# Minibinder substitutions against dynein light chain

The target is dynein light chain from Protostomia.

Target sequence: MNNSVIKNADMSHQMQKHALAVGIDSVRKYELEKDIADQLKKEFDTRYGPTWHCIVGRNFGSSVTHEPDSFIYFYVEKYAVLLYKSG

Starting binder: SLRELVAEMYRAYLATLGKSPEARRRAVRYFAYDVIVIILDEMEEPPNVEKMKKRYDELKKEIEELAKGRGEEFKKFLEEVLEKALLVIEGKN

Computed backbone of the complex, before any changes:
């Protein structure tokens, strides 16, 4: 909780908080970045409809096209998390 | 509203009857995140575990009051939702 911060978002405040909650849960549940990303993507597909994409890592650049109100880039502990809807 | 959330939880609980255990686990997780979002959305300051737990305790009592009369099995489902939410708040699995 104290080690999380939103860096950039085009997303409602409630959805941003949902992403943080899922992110915190996922980083404590899974060791592999791919499993953390998979849980975030699946939770958002279920709640808000397909198709969400998620990248989890420590240091990466990104360039994506996303739907309106469906983008967040945030940190949870040591992980950078990119989560967005496209398609 | 909290009353609408409890109604949604009850409908989702009913929808899990006769389905796989995975369906119940997904519903529990779904609503645990809703509880956490409510707590976070009501806070005006940077969240911390102590303040989140205080709001969780208050919210739990309100949810339990709104759920009275809906049966013991729904009460168990609700306890699972609330327990999962607390574990996430405390940083436990």
């Amino acid at each position: 909780m104290n080690n999380s911060v939103i860096k950039n978002a085009d997303m409602s405040h409630q959805m941003q908080k949902h992403a943080l909650a899922v992110g915190i849960d996922s980083v404590r549940k899974y060791e592999l970045e791919k499993d953390i990303a998979d849980q975030l993507k699946k939770e958002f597909d279920t709640r808000y409809g397909p198709t969400w994409h998620c990248i989890v890592g420590r240091n990466f650049g990104s360039s994506v096209t996303h739907e309106p109100d469906s983008f967040i880039y945030f940190y949870v502990e040591k992980y950078a998390v990119l989560l967005y809807k496209s398609g | 509203s909290l009353r609408e959330l409890v109604a949604e939880m009850y409908r989702a609980y009913l929808a899990t009857l006769g389905k796989s255990p995975e369906a119940r686990r997904r519903a529990v997780r779904y609503f645990a995140y809703d509880v956490i979002v409510i707590i976070l959305d009501e806070m005006e300051e940077p969240p911390n575990v102590e303040k989140m737990k205080k709001r969780y305790d208050e919210l739990k009592k309100e949810i339990e009051e709104l759920a009275k009369g809906r049966g013991e099995e729904f009460k168990k489902f609700l306890e699972e939702v609330l327990e999962k939410a607390l574990l996430v708040i405390e940083g436990k699995n």

All structures and binding outcomes here are computed predictions, not measurements.

## Y33->W, L40->W, I89->Y

Is it true that Y33->W, L40->W and I89->Y in the binder would leave binding unaffected?

Result: No, predicted binding drops. In the starting design, Y33 on helix 2 rests against target H18, A21, V22 and D25 and hydrogen-bonds to that aspartate. L40 and I89 only graze the target. The variant cannot be placed reliably, so its contacts are unknown.

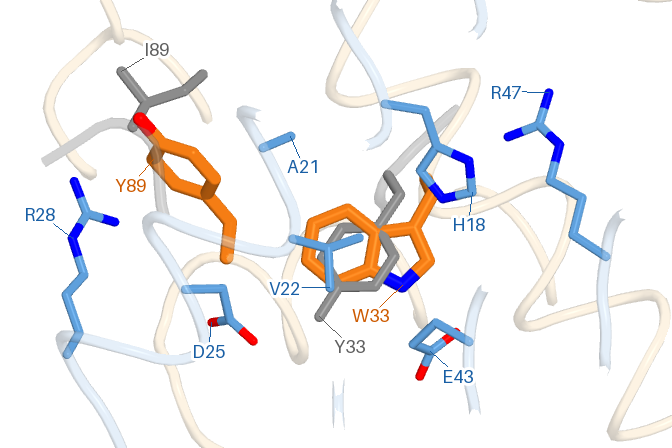
Y33->W and I89->Y (old side chains gray, new orange) near target H18, A21, V22 and D25 (blue). Here and below, any dashes link polar atoms that lie close in one sampled model; the text goes by what most predictions agree on, which may be fewer bonds.

## Y33->W

Y33->W alone: keep or toss?

Result: Toss; modelled binding worsens, with no dependable pose. Tryptophan is bulkier and lacks tyrosine's hydroxyl, so it may fit poorly beside target D25. The starting design remains the current lead.

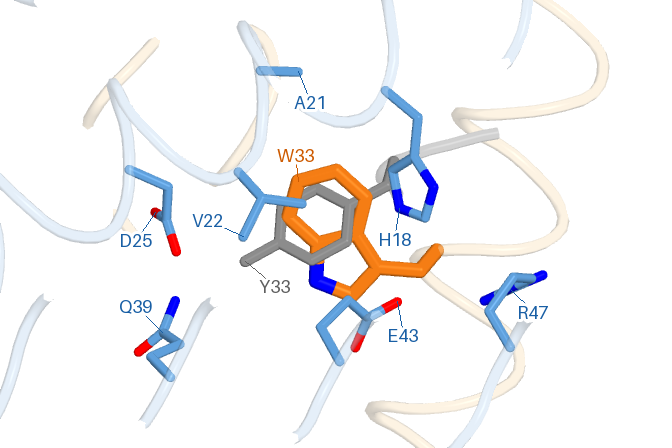
Y33->W beside target H18, A21, V22 and D25.

## D34->T, E83->K, V88->I

Do D34->T, E83->K and V88->I help or hurt?

Result: They hurt predicted binding, and the pose is uncertain. Neutral threonine cannot reproduce D34's salt bridge to target R47. However, helix 4 changes too, where V88 meets target D25 and E83 has no stable partner, so no single substitution takes the blame.

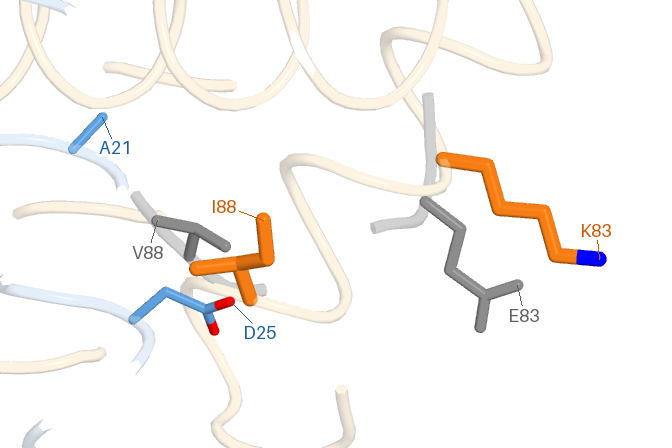
V88->I and E83->K with target A21 and D25.

## L87->E

If the binder carried L87->E, would binding get stronger?

Result: Yes, it is predicted to strengthen. L87 on helix 4 makes no lasting target contact, while glutamate just brushes target R28. Their opposite charges may help, though so faint a contact is thin evidence. This variant becomes the current lead.

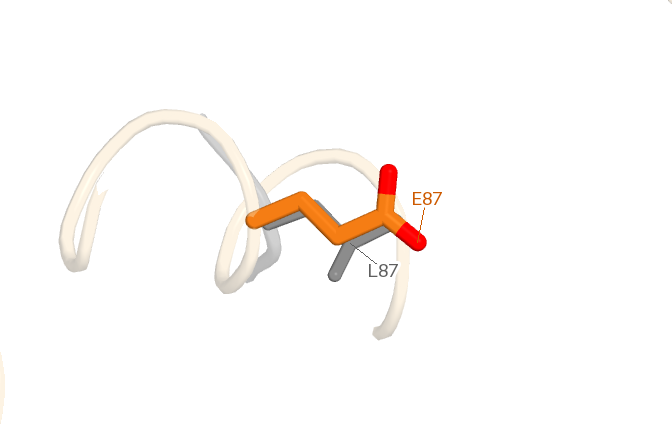
L87->E, with no target residue close enough to draw.

## T16->S

Does T16->S improve binding, or is it a liability?

Result: Neither; it is about neutral in the model. This helix 1 position loses a methyl group and has no steady hold on the target before or after. T16 stays.

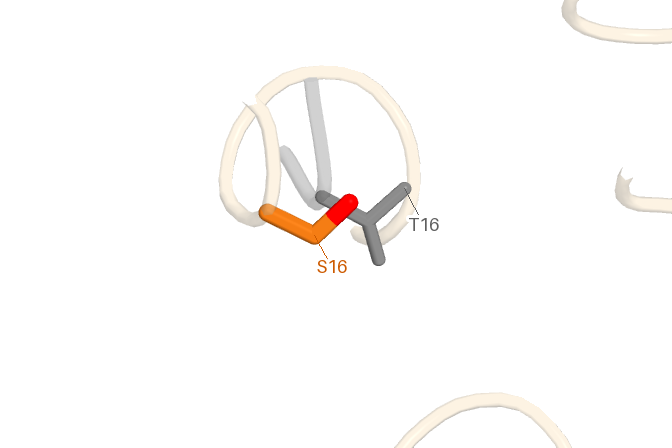
T16->S, with no target residue in range.

## V88->K

Is it true that V88->K would leave binding unaffected?

Result: No, binding is expected to drop. Lysine gains a salt bridge to target D25, but position 88 loses its backbone hydrogen bond to target R28. Salt bridges from K84 to target D25 and from D41 to target K17 also disappear. The longer side chain may displace an existing pairing.

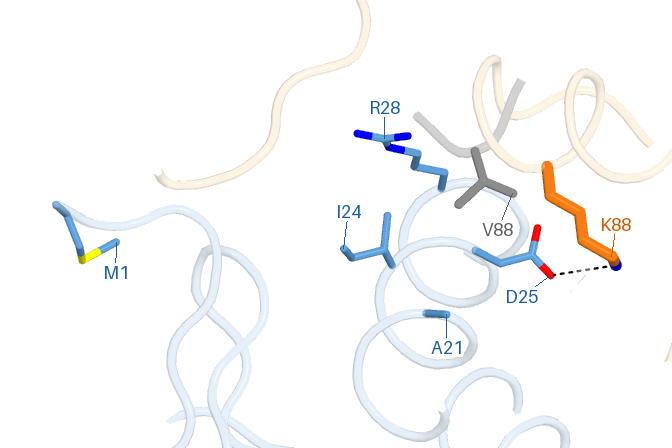
V88->K near target A21, I24, D25 and R28.

## K60->I

Does K60->I help or hurt?

Result: Neither; computed binding is about the same. Lysine and isoleucine both lack stable target contacts at this helix 3 site, which probably explains the indifference. The current lead keeps K60.

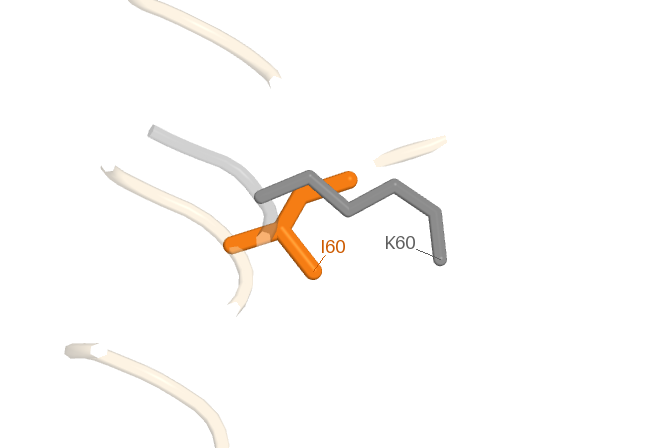
K60->I, with no target residue near enough to show.

## K92->F

K92->F: keep or toss, binding-wise?

Result: Keep; predicted binding improves greatly. K92 on helix 4 has no consistent target partner, whereas phenylalanine lies against target A21 and I24. Covering these nonpolar side chains with a ring plausibly drives the gain. Neighbouring G91 adds a backbone hydrogen bond to target N3. F92 joins E87 in the current lead.

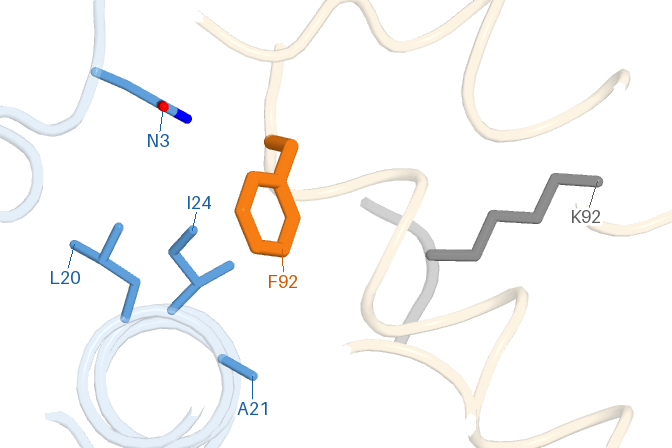
K92->F near target N3, L20, A21 and I24, with the old binder overlaid on the new pose.

## Y33->F

If the binder carried Y33->F, would binding get stronger?

Result: No, it is predicted to weaken sharply. The ring still covers target H18, A21, V22 and D25, but the hydrogen bond to target D25 and the contact with target E43 vanish. Only the hydroxyl is removed, suggesting that it anchors the ring at this partly polar site.

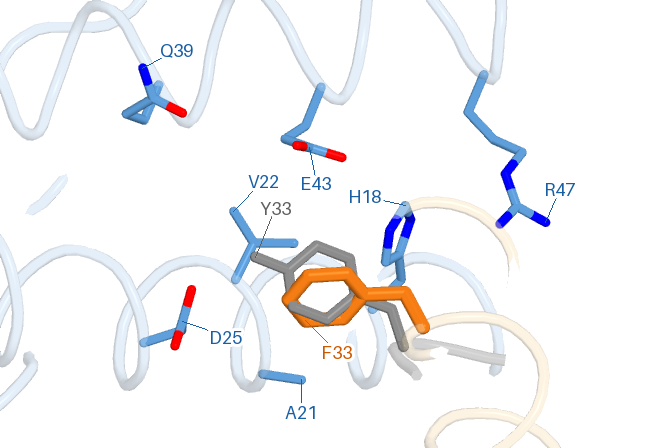
Y33->F among target H18, A21, V22, D25 and E43.

## D34->T, V37->P, V88->I

Do D34->T, V37->P and V88->I improve binding, or are they a liability?

Result: They are a severe liability in the model, which finds no trustworthy pose. Threonine removes the charge that pairs with target R47. Proline may distort helix 2 where V37 meets target Q14, K17 and H18. The individual effects cannot be separated.

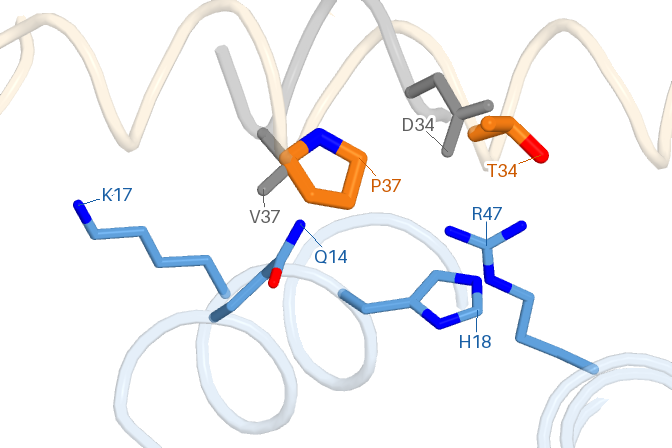
V37->P and D34->T with target Q14, K17, H18 and R47.

## D34->Y

Is it true that D34->Y would leave binding unaffected?

Result: No, predicted binding falls steeply, and the binder's placement is unresolved. Tyrosine, like threonine, is uncharged, so the salt bridge from D34 to target R47 appears important.

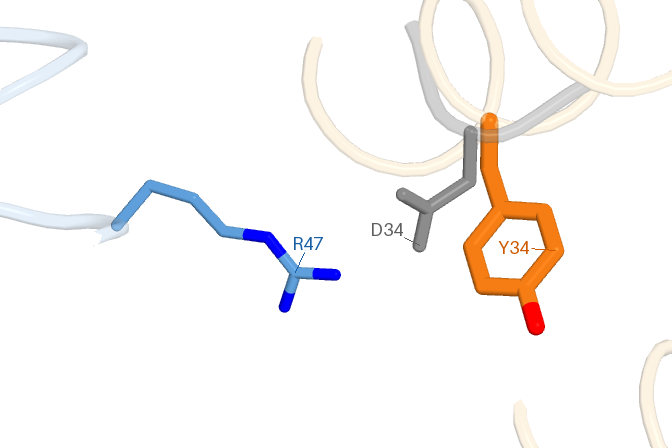
D34->Y beside target R47.

## Y30->S, I36->V, D41->Q

Y30->S, I36->V and D41->Q: keep or toss?

Result: Keep; modelled binding improves. On helix 2, Y30 leans on target R47, whereas the small, polar S30 hydrogen-bonds to target E43. V36 preserves the contact with target A21, and Q41 rests against target K17 in place of a salt bridge. The new hydrogen bond may contribute, but no substitution is tested alone. All three enter the current lead.

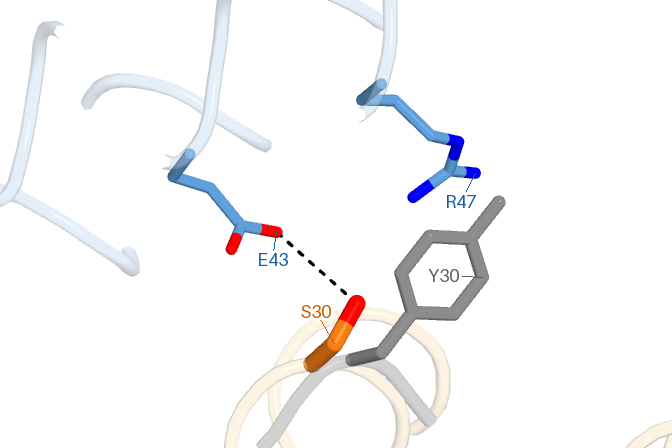
Y30->S with target E43 and R47.

## Y33->D

Does Y33->D help or hurt?

Result: It hurts predicted binding badly, leaving no reliable pose. Aspartate lacks the ring that covers target H18, A21 and V22, and its charge would probably repel target D25 and E43.

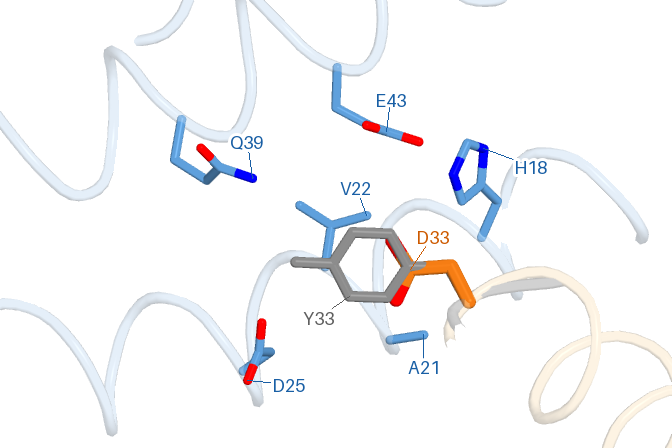
Y33->D overlaid on the earlier pose, near target H18, A21, V22, D25 and E43.

## V88->I

If the binder carried V88->I, would binding get stronger?

Result: No, it is expected to weaken. Both residues touch target A21 and D25, but the variant loses S30's hydrogen bond to target E43 while Y33 gains one to target Q39. The local contacts offer no explanation; perhaps anything larger than valine nudges the binder out of position.

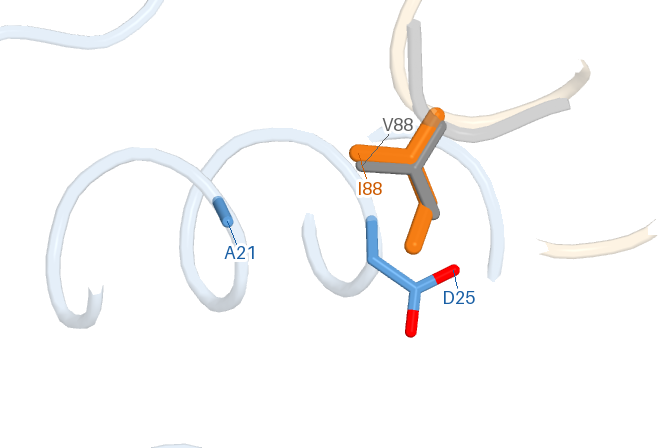
V88->I against target A21 and D25.

## S30->R

Does S30->R improve binding, or is it a liability?

Result: It is a major predicted liability, with no convincing pose. Arginine could in principle pair with serine's partner, target E43, but its long, positive side chain may be unwelcome near target R47.

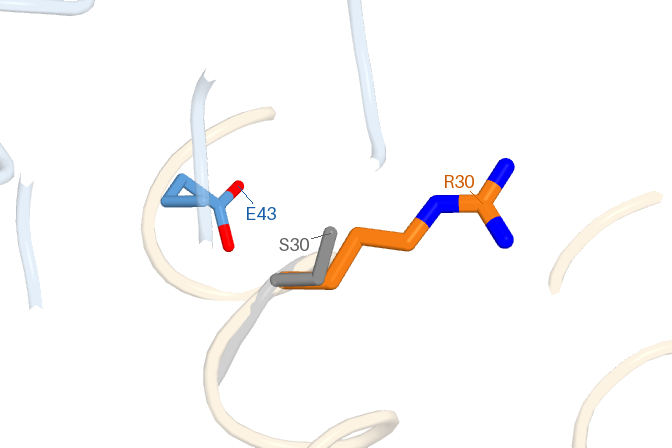
S30->R overlaid on the earlier pose, beside target E43.

## S30->K

Is it true that S30->K would leave binding unaffected?

Result: No, computed binding drops sharply. The pose shifts, and lysine finds no steady partner to replace target E43. Contacts from Q41 to target K17 and from G91 to target N3 also go. Since bulky tyrosine is tolerated here, positive charge seems a likelier problem than size alone.

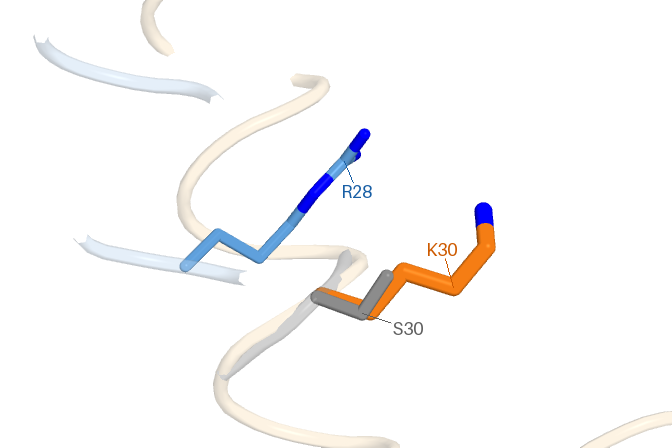
S30->K with target R28, the old binder overlaid on the new pose.

## S30->N, Y33->T, G91->L

S30->N, Y33->T and G91->L: keep or toss?

Result: Toss; predicted binding is far worse, and the new contacts cannot be assigned. The original residues hydrogen-bond to target E43, D25 and N3, respectively. Losing Y33 could be enough, judging by its single substitutions, but the other two may contribute.

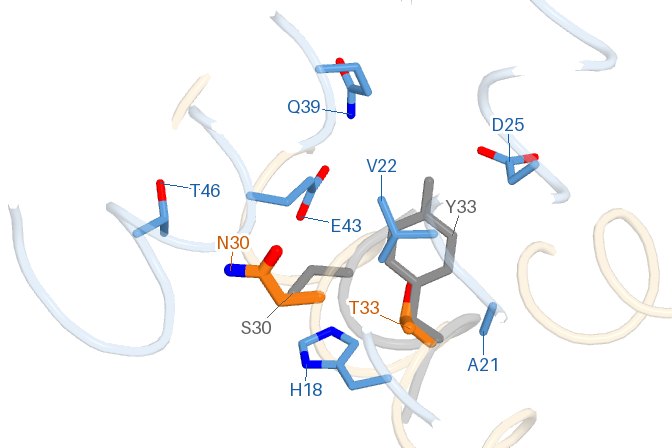
Y33->T and S30->N near target H18, V22, D25 and E43.

## V37->Q, Q41->W, E90->W

Do V37->Q, Q41->W and E90->W help or hurt?

Result: They hurt greatly in the prediction, which yields no credible pose. In the current lead, V37 and Q41 both lie against target K17, while E90 only skims target R28. Added polarity at 37 or bulk at 41 may spoil that packing, but the cause is not isolated.

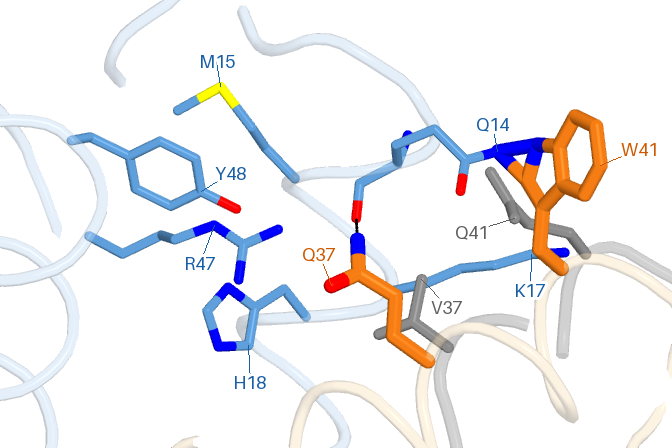
V37->Q and Q41->W near target Q14, K17 and H18.

## What the predictions favor

The best design combines Y30->S, I36->V, D41->Q, L87->E and K92->F. It is predicted to bind far better than the start, with a confidently modelled interface.

Final binder: SLRELVAEMYRAYLATLGKSPEARRRAVRSFAYDVVVIILQEMEEPPNVEKMKKRYDELKKEIEELAKGRGEEFKKFLEEVLEKALEVIEGFN

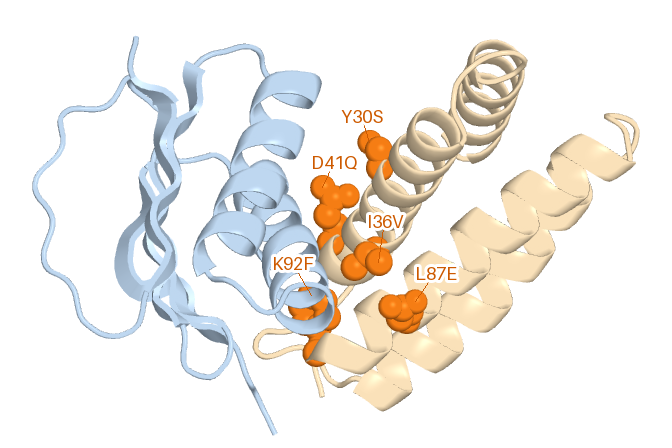
The final complex, with the target pale blue, the binder pale orange and side chains that differ from the start as orange spheres.

Binder helices 2 and 4 carry the interface. The predictions favor tyrosine at 33, with its ring on target H18, A21 and V22 and its hydroxyl at target D25. They also favor a negative charge at 34 for target R47 and a nonpolar ring at 92 for target A21 and I24. Compact valine suits 88, and glutamate outperforms leucine at 87 for less obvious reasons. Small, polar serine fits at 30 beside target E43, while support for V36, V37 and Q41 comes only from combined substitutions.

The predictions argue against replacing Y33, removing the charge at 34, enlarging V88 or placing a long, positive side chain at 30.